How does an antibody hold a surface that is greasy in the middle and charged around the edges? This site on nitrate reductase from Hyphomicrobiales (possibly a single domain of the enzyme) has hydrophobic side chains and exposed backbone along its strands, with acidic and basic groups nearby. A binder has to displace water from it while still giving the polar groups partners.

Target: MALFGFGTRRPAADQGAREAIVAWVRHHGGLADPVVVKASEIVCADPVCPGTETVILILAPGRPTRAVKVARPMPEVTEADVIAALAGEGAPSEP

Starting antibody Fv: VH: QVQLQESGPGLVKPSQTLSLTCSFSGFSLSDAGAEVGWIRQPSGKGLEWLAYISSRDRISYNPSLKSRLTISKDTSKNQVSLKITSVTAADTAVYFCARLEMNLFSYWGQGTLVTVSS VL: DIQMTQSTSSLSASVGDRVTITCRASQRIDYALAWYQQKPGKAVKLLIYYADILQSGVPSRFSGSGSGTDYTLTISSLQQEDFATYFCQQGMRLPFTFGQGTKLEIK

In silico complex, binder last:
């Protein structure tokens, strides 16, 4: 039931949600214009995350790609989720 | 810097168990978010994902082969192993291990050929 | 399962050519797509991830584009070392699936 509603609304709702997530990441991350931010929705194969997650990629010139995850479908991601993800991950592009 | 290398038996008889080991360097399965997977390529065919295992012992198998696959890890040795039971000629393939990141395979080994033949 | 289709199995080109390789998914995959290069006897190499991000160490003549179900890999000026087989792969849903490959051959 929820999966049908989720799937049928993705293209339009995801576009607006994607733009909001990118804006929140840039604002709360203090990111300058040359930095590119992308968001994608993927299956999380982890059994404790039995659904869809949002992957946020931060691409700064000359620096390793930073990846941050929110364990929610893109339309369900909140500004608070983004703040927590940026603060809680430290340096995810570093091993 | 990241490197992976497969080792396997080369030749396995039908109905036996195929055992493969992936040895890697440049990262550890104790690293947060680290995952390693297995992919195979039968001769003249495309690539087929088999399984992966994560640093938190999260495991996933390709459903088409799940009943015959077992993946495990030895974090202290930087090794991941795959077993395939009850092999047939259809299991003849080059087997690759690869680092999985964000559901995509960032670094691959060279591959090891396994032939199933009597 | 999401099927990944590369409609061209073999493509002939000359050094210096611009080459485009296409990949179609049977369902929308939200940019969760990689392009790989495979040469005999060598490790498979990631070229492009998340549709259009160039992997570290990959020459800038490689680029990716696309959205939804249709994705492309472009090599802007083909080099001798680029003759290889190219595969796409989706990471949106399990099982992870690959295109059947496009072999790029010297003309």
């Amino acid at each position: 039931m929820a999966l049908f509603g989720f799937g049928t609304r993705r293209p339009a709702a995801d576009q607006g949600a994607r733009e909001a997530i990118v804006a929140w990441v840039r604002h709360h991350g203090g990111l300058a214009d040359p930095v590119v931010v992308k968001a994608s929705e993927i299956v999380c194969a982890d059994p404790v995350c039995p659904g869809t997650e949002t992957v946020i990629l931060i691409l700064a010139p000359g620096r390793p790609t930073r990846a941050v995850k929110v364990a929610r479908p893109m339309p369900e991601v909140t500004e608070a989720d983004v703040i927590a993800a940026l603060a809680g991950e430290g340096a995810p592009s570093e091993p | 810097q990241v490197q992976l290398q497969e080792s396997g038996p080369g030749l396995v008889k039908p109905s036996q168990t195929l055992s493969l080991t992936c040895s890697f360097s440049g990262f550890s399965l104790s690293d947060a978010g680290a995952e390693v997977g297995w992919i195979r390529q039968p001769s003249g065919k495309g690539l087929e994902w088999l399984a992966y295992i994560s640093s938190r012992d999260r495991i996933s198998y390709n459903p088409s082969l799940k009943s015959r696959l077992t993946i495990s890890k030895d974090t202290s040795k930087n090794q991941v192993s795959l077993k395939i039971t009850s092999v047939t000629a259809a299991d003849t393939a080059v087997y690759f291990c690869a680092r999985l990141e964000m559901n995509l395979f960032s670094y691959w080994g060279q591959g090891t050929l396994v032939t199933v033949s009597s | 399962d999401i099927q990944m289709t590369q409609s061209t199995s073999s493509l002939s080109a000359s050094v210096g050519d611009r080459v485009t390789i296409t990949c179609r998914a049977s369902q929308r995959i939200d940019y969760a797509l990689a392009w790989y290069q495979q040469k005999p006897g060598k490790a498979v190499k990631l070229l492009i991830y998340y549709a259009d991000i160039l992997q570290s160490g990959v020459p800038s003549r490689f680029s990716g584009s696309g959205s939804g179900t249709d994705y492309t890999l472009t090599i802007s000026s083909l080099q001798q070392e680029d003759f290889a087989t190219y595969f796409c792969q989706q990471g949106m849903r399990l099982p992870f699936t690959f295109g059947q490959g496009t072999k790029l051959e010297i003309k």

The structures and binding effects here are all computed, not measured, and may be mistaken. Binder residues carry the label VH or VL, all others belong to the target, and numbering is sequential along each chain. Each step is compared with the running best, initially the starting Fv.

What does reversing a charge with VL p.Asp30Lys do? This CDR-L1 aspartate forms a salt bridge with Arg18 and hydrogen bonds with Ser40 and the Glu41 backbone, though it lies near Glu41's negative charge.

Prediction: Binding is far weaker, and no reliable bound structure emerges. Lysine probably turns the attraction to Arg18 into repulsion.

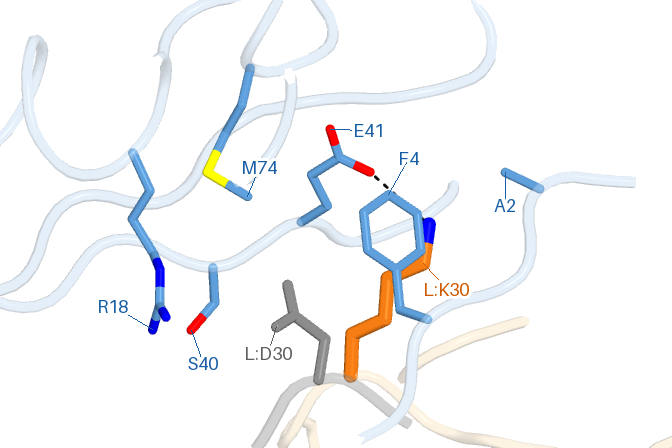
VL p.Asp30Lys near Arg18, Ser40 and Glu41, with the old side chain gray, the new one orange and target residues blue. Throughout, dashed lines are the polar contacts of just the one model drawn; the text goes by what most predictions agree on, which may be fewer bonds.

How does VH p.Met102Leu fare in CDR-H3? The methionine rests against Val55 and Leu57.

Prediction: The variant ranks better and becomes the running best. Leucine keeps the Val55 contact, and with no added contact to explain the gain, one possibility is that its less flexible side chain costs less to hold in place.

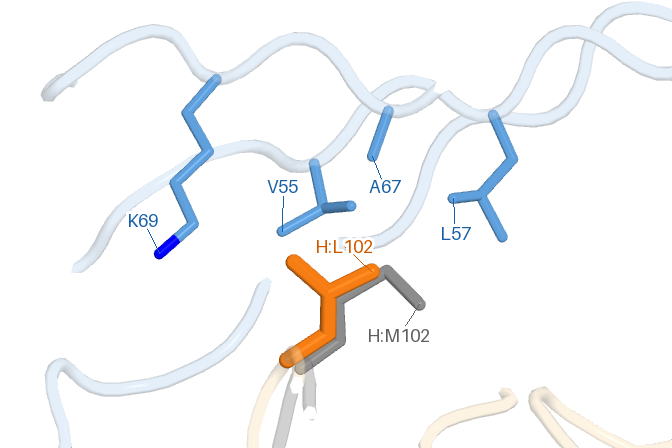
VH p.Met102Leu with Val55, Leu57, Ala67 and Lys69.

What about a longer side chain in CDR-L1, VL p.Ala32Met? The alanine only grazes Ile42.

Prediction: This design is far less likely to bind, by the model, which finds no convincing placement for it. The space beside Ile42 may be too tight for methionine.

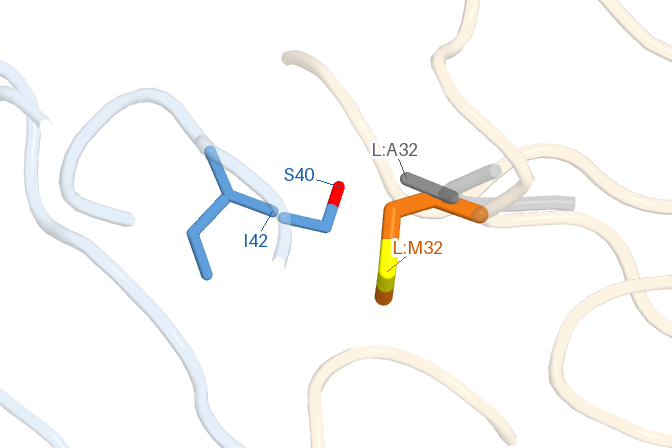
VL p.Ala32Met beside Ser40 and Ile42.

Does VL p.Met92Tyr matter in CDR-L3? The methionine's backbone hydrogen-bonds to the backbone of Val43.

Prediction: Binding is essentially unchanged, so methionine stays. Tyrosine preserves that bond and leans on Glu41 and Ile42. Elsewhere VH Leu102 reaches Lys69, while VL Tyr50 loses its hydrogen bond to Lys38, so gains and losses may cancel.

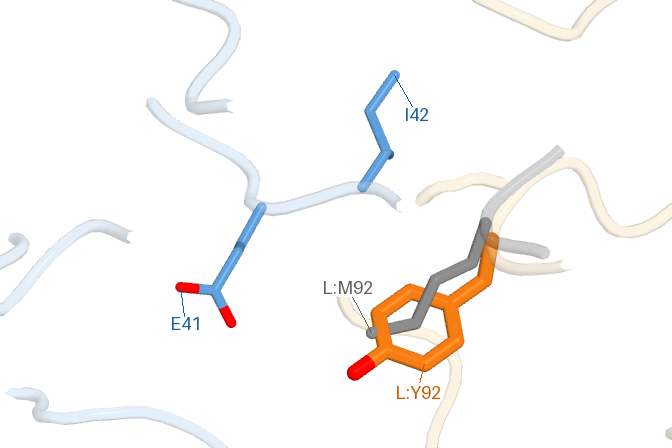
VL p.Met92Tyr alongside Glu41 and Ile42.

What follows from VH p.Ser60Val? This CDR-H2 serine sits against Pro47 in a target loop.

Prediction: Valine comes out ahead and is carried forward. It only brushes Ala45, VH Tyr52 eases off that same residue, and VH Glu35 now lies near the like-charged Asp46. These contacts do not explain the improvement.

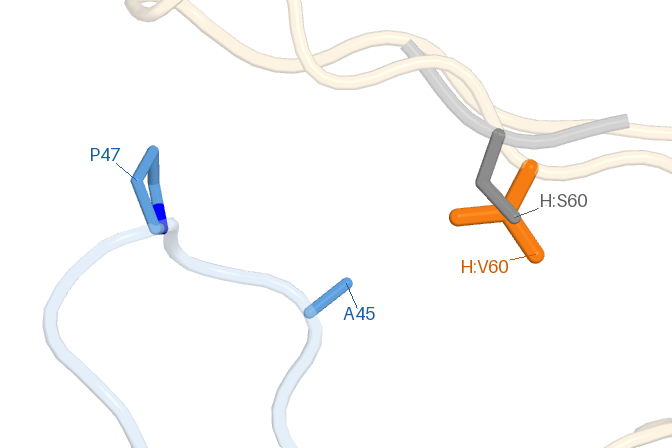
VH p.Ser60Val with Ala45 and Pro47.

And VH p.Arg56His, also in CDR-H2? The arginine has no lasting contact with the target in the running best.

Prediction: The two rank about level, and arginine is retained. Histidine finds no steady partner either, which probably accounts for the tie.

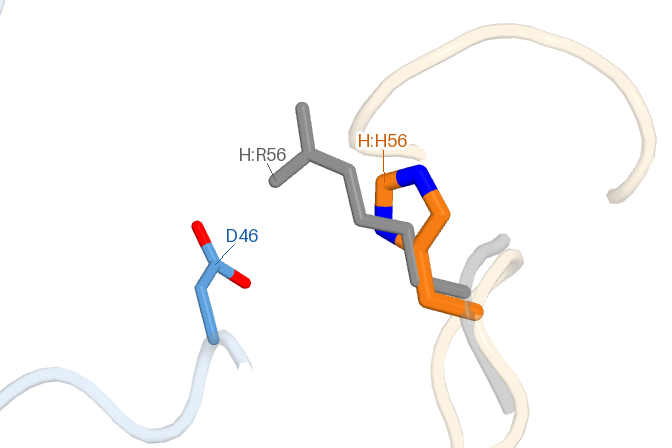
VH p.Arg56His shown with Asp46.

What happens when VH p.Leu102Tyr is paired with VL p.Met92Arg? The leucine now touches Val55 and Ala67, and the methionine makes its backbone bond to Val43.

Prediction: The ranking hardly moves, and neither substitution is kept. VH Tyr102 retains the leucine's contacts, reaches Lys69 and hydrogen-bonds to the Ala67 backbone. VL Arg92 keeps the Val43 bond and adds a salt bridge to Glu41. The cost of stripping water from these polar groups may offset their new interactions.

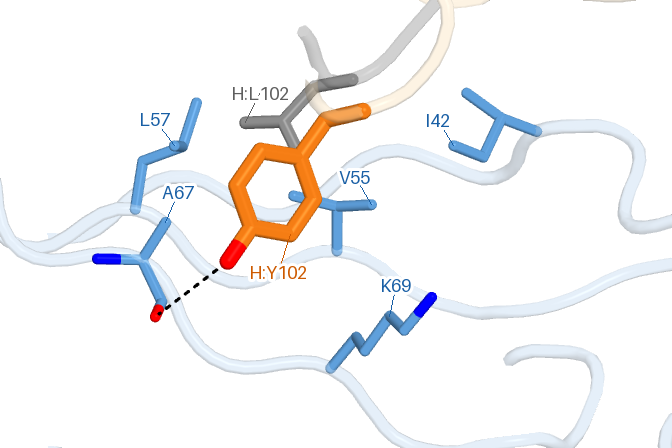
VH p.Leu102Tyr among Ile42, Val55, Leu57, Ala67 and Lys69.

How does CDR-L3 respond to VL p.Gly91Ile with VL p.Leu94Gly? The glycine skims Ile42 and Val43, and the leucine presses on Val43.

Prediction: The pair falls far behind, with no dependable model of the complex. Isoleucine may crowd the strand, or removing the leucine may uncover Val43; the two effects cannot be separated here.

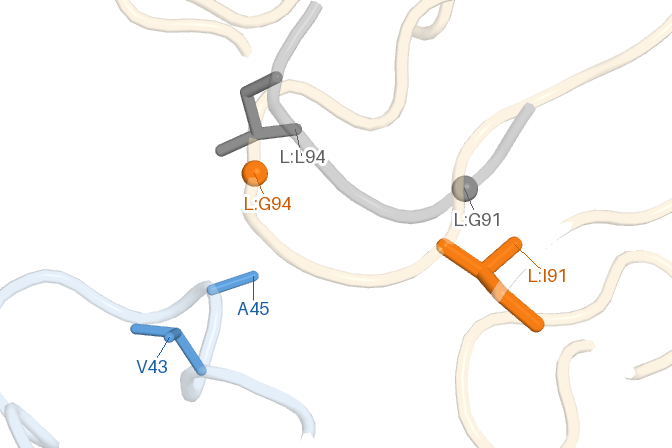
VL p.Gly91Ile and VL p.Leu94Gly with Val43 and Ala45.

What does one extra hydroxyl do in VL p.Phe96Tyr? This CDR-L3 phenylalanine makes only glancing contact with Val43.

Prediction: Binding is sharply reduced. Tyrosine lightly touches Val43 and Ala45, while packing is lost between VH Arg58 and Ala45 and between VL Tyr49 and Thr65. Accommodating the hydroxyl may shift how the whole Fv sits.

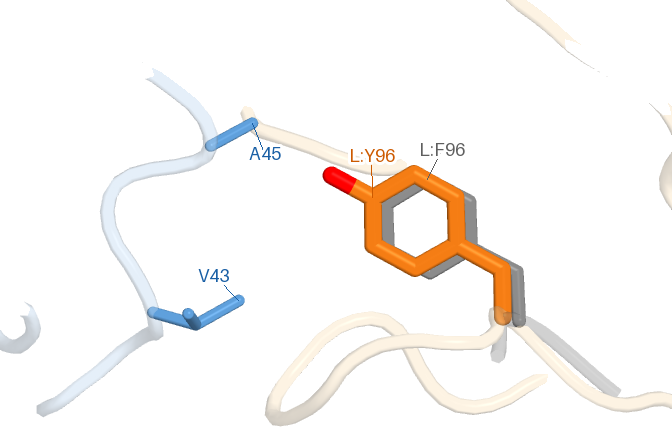
VL p.Phe96Tyr near Val43 and Ala45.

Where does VH p.Arg58Leu plus VL p.Ala32Tyr land? The CDR-H2 arginine lies along Ala45 and Pro47 and hydrogen-bonds to the Ala45 backbone, while the alanine just reaches Ile42.

Prediction: It ranks far worse and yields no trustworthy bound arrangement. Leucine cannot make arginine's side-chain hydrogen bond, and tyrosine may crowd VL position 32, as methionine seems to. Either could be responsible.

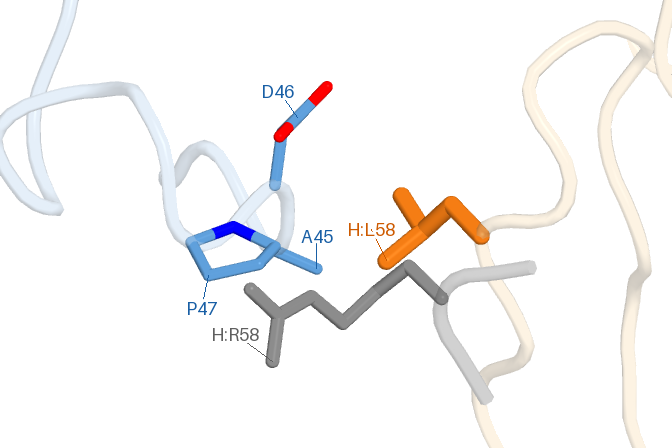
VH p.Arg58Leu beside Ala45, Asp46 and Pro47.

What if CDR-L2 takes on another acid through VL p.Ile53Glu? The isoleucine nestles against Lys38 and Leu59.

Prediction: Binding is weaker. Glutamate forms a salt bridge with Lys38 and still meets Leu59, but VL Tyr49 no longer lies against Thr65. Lys38 already pairs with VL Asp52, so another acid may not repay the loss of hydrophobic surface.

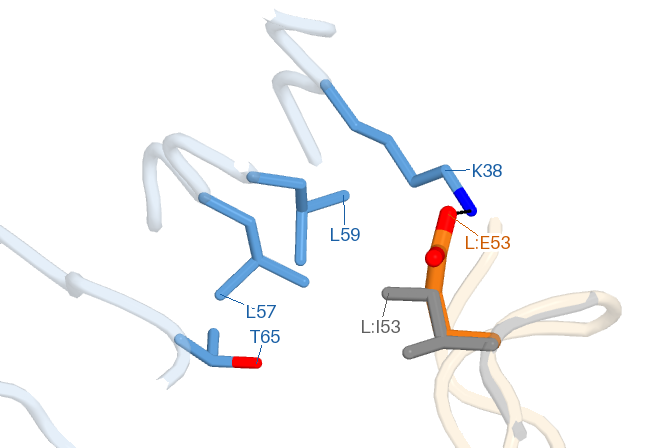
VL p.Ile53Glu with Lys38, Leu57, Leu59 and Thr65.

How do two larger hydrophobic residues, VH p.Val36Ile and VH p.Leu102Phe, compare? The CDR-H1 valine has no steady target contact, and the leucine sits on Val55 and Ala67.

Prediction: This variant comes out far behind. VH Phe102 keeps those contacts and adds Lys69, while VH Ile36 stays off the target, so the contacts offer no explanation. Isoleucine might disturb the domain's internal packing, but neither substitution is tested alone.

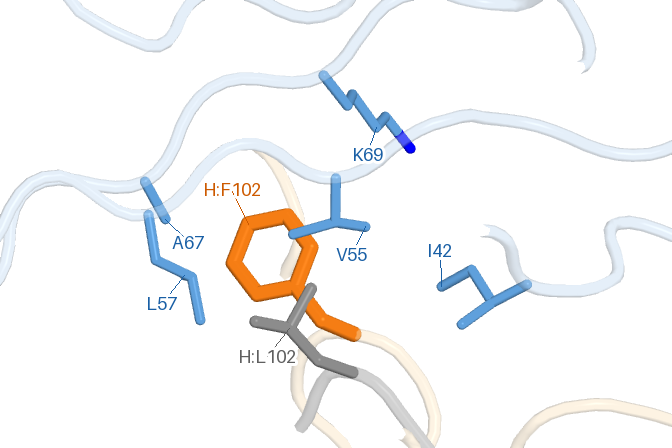
VH p.Leu102Phe among Ile42, Val55, Leu57, Ala67 and Lys69.

What comes of VH p.Ala32Pro together with VL p.Tyr31Asp? The CDR-H1 alanine makes no consistent contact, and the CDR-L1 tyrosine brushes Arg18, Ala39 and Ser40.

Prediction: The design ranks worse. VL Asp31 gains a salt bridge to Lys38, and VH Pro32 has no stable target partner. Proline may strain its loop, although the paired change leaves the cause open.

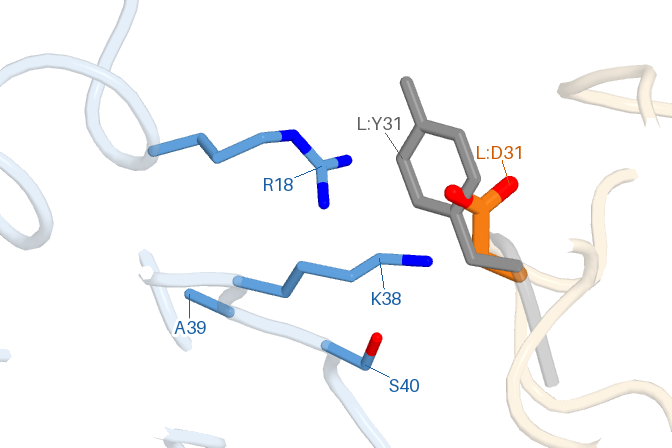
VL p.Tyr31Asp with Arg18, Lys38, Ala39 and Ser40.

What is the effect of VH p.Arg56Thr with VL p.Tyr50Arg? The arginine has no regular partner. The CDR-L2 tyrosine covers Ser40, Ile42 and Leu57, and its backbone hydrogen-bonds to Lys38.

Prediction: Binding is much less likely, and the model cannot place the Fv with confidence. The likelier cause is VL Arg50, which would put a positive charge on a hydrophobic patch near Lys38, though the threonine may contribute.

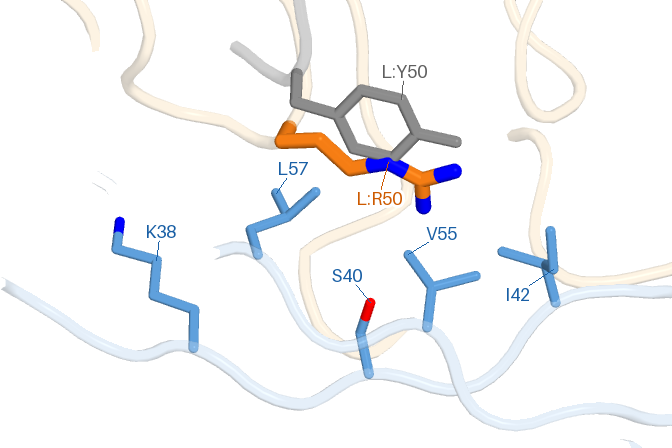
VL p.Tyr50Arg with Lys38, Ser40, Ile42, Val55 and Leu57.

What about neutral glutamine there, VL p.Tyr50Gln, combined with VH p.Tyr52Trp? The VL tyrosine lies across Ser40, Ile42 and Leu57, while the CDR-H2 tyrosine scarcely reaches Ala45.

Prediction: Binding is greatly reduced. Tryptophan settles against Ala45. Glutamine hydrogen-bonds to Ser40 and touches Leu57 but gives up Ile42, and VL Asp30 loses its bond to Ser40. Both replacements of VL Tyr50 suggest that its ring matters, though neither comes alone.

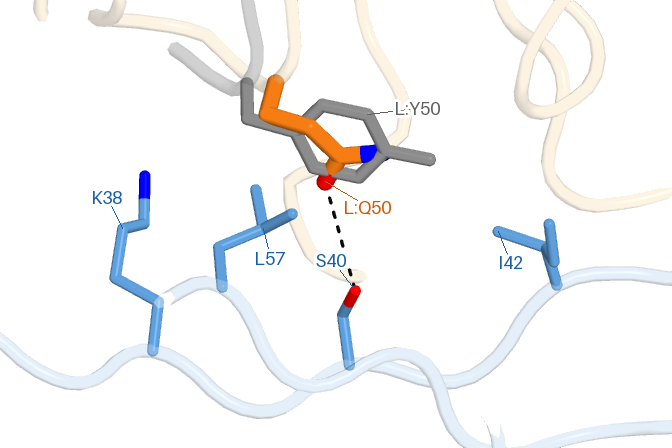
VL p.Tyr50Gln near Lys38, Ser40, Ile42 and Leu57.

Does VH p.Gly33Asp change anything in CDR-H1? The glycine makes no sustained contact with the target.

Prediction: Binding stays about the same, as does the running best. Aspartate only just reaches Lys69, probably too loosely for the opposite charges to help.

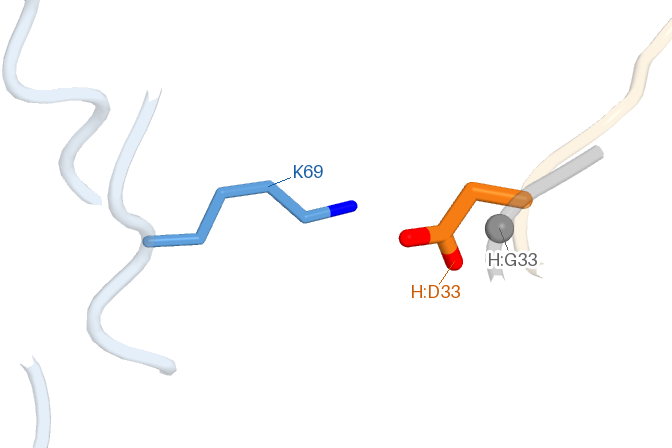
VH p.Gly33Asp shown with Lys69.

How does VL p.Tyr31Asp fare when paired with VH p.Glu35Ile? The tyrosine skims Arg18, Ala39 and Ser40, and the CDR-H1 glutamate lies near the negatively charged Asp46.

Prediction: Binding is stronger, and both substitutions join the running best. VL Asp31 again pairs with Lys38. VH Ile35 rests on Ala45, VH Tyr52 contacts Ala45 and hydrogen-bonds to its backbone, and VH Arg56 meets Asp46. Replacing an acid with a hydrophobic residue plausibly lets this target loop settle in. Since the same aspartate ranks worse alongside VH Pro32, its companion evidently matters, and its own contribution remains unknown.

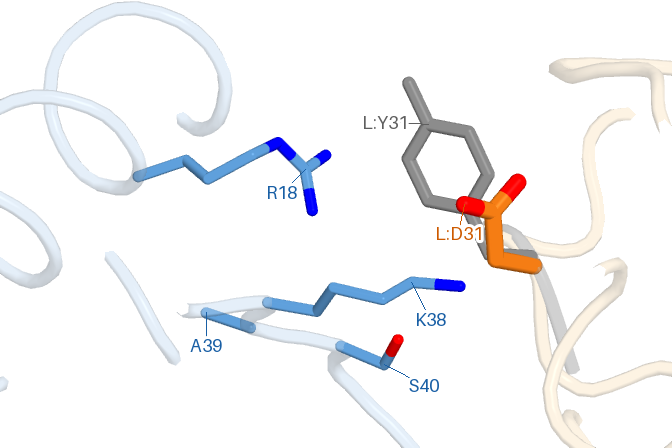
VL p.Tyr31Asp beside Arg18, Lys38, Ala39 and Ser40.

What does a small side chain do at VL p.Gly91Ser? The CDR-L3 glycine lightly touches Ile42 and Val43.

Prediction: Serine ranks far worse, so glycine stays. Its own contacts are similarly faint, but packing is lost between VH Arg56 and Asp46 and between VL Asp30 and Ser40. Together with the isoleucine variant, this suggests that the position needs glycine's small size or backbone freedom.

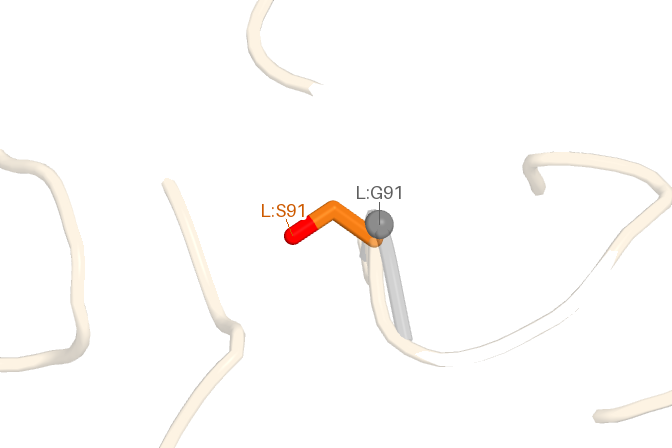
VL p.Gly91Ser, with no target residue near enough to be drawn.

The best design of the series carries VH p.Glu35Ile, VH p.Ser60Val, VH p.Met102Leu and VL p.Tyr31Asp. It ranks far better than the start, with a confidently predicted interface.

Final Fv: VH: QVQLQESGPGLVKPSQTLSLTCSFSGFSLSDAGAIVGWIRQPSGKGLEWLAYISSRDRIVYNPSLKSRLTISKDTSKNQVSLKITSVTAADTAVYFCARLELNLFSYWGQGTLVTVSS VL: DIQMTQSTSSLSASVGDRVTITCRASQRIDDALAWYQQKPGKAVKLLIYYADILQSGVPSRFSGSGSGTDYTLTISSLQQEDFATYFCQQGMRLPFTFGQGTKLEIK

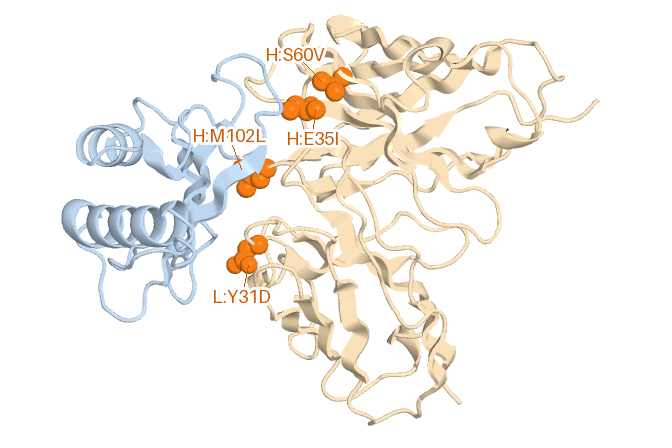
The final complex, with the target pale blue, the binder pale orange and side chains that differ from the start as orange spheres.

On this target, the predictions favor hydrophobic cover over the strands: aromatic VL Tyr50 on Ser40 and Leu57, VL Ile53 on Leu59, VL Leu94 on Val43, and VH Leu102 on Val55 and Ala67. Hydrogen bonds from VH Asn103 and the backbone of VL position 92 hold the Val43 backbone, and the side chain at VL 92 appears free to vary.

Around the rim, they favor matched charges. VL Asp30 faces Arg18, and VL Asp31 and VL Asp52 share Lys38. The loop from Ala45 to Val48 is best met by hydrophobic VH Ile35, hydrogen-bond donors such as VH Tyr52 and VH Ser54, and the basic VH Arg56 and VH Arg58.

The predictions argue against a positive charge at VL 30, an acid at VL 53, bulk at VL 32, a hydroxyl on VL Phe96 and even a small side chain at VL 91. Paired substitutions also cast doubt on an acid at VH 35 and on losing the ring at VL 50. An extra contact or salt bridge is no guarantee of stronger predicted binding, and residues that hardly touch the target can be among the least tolerant of change.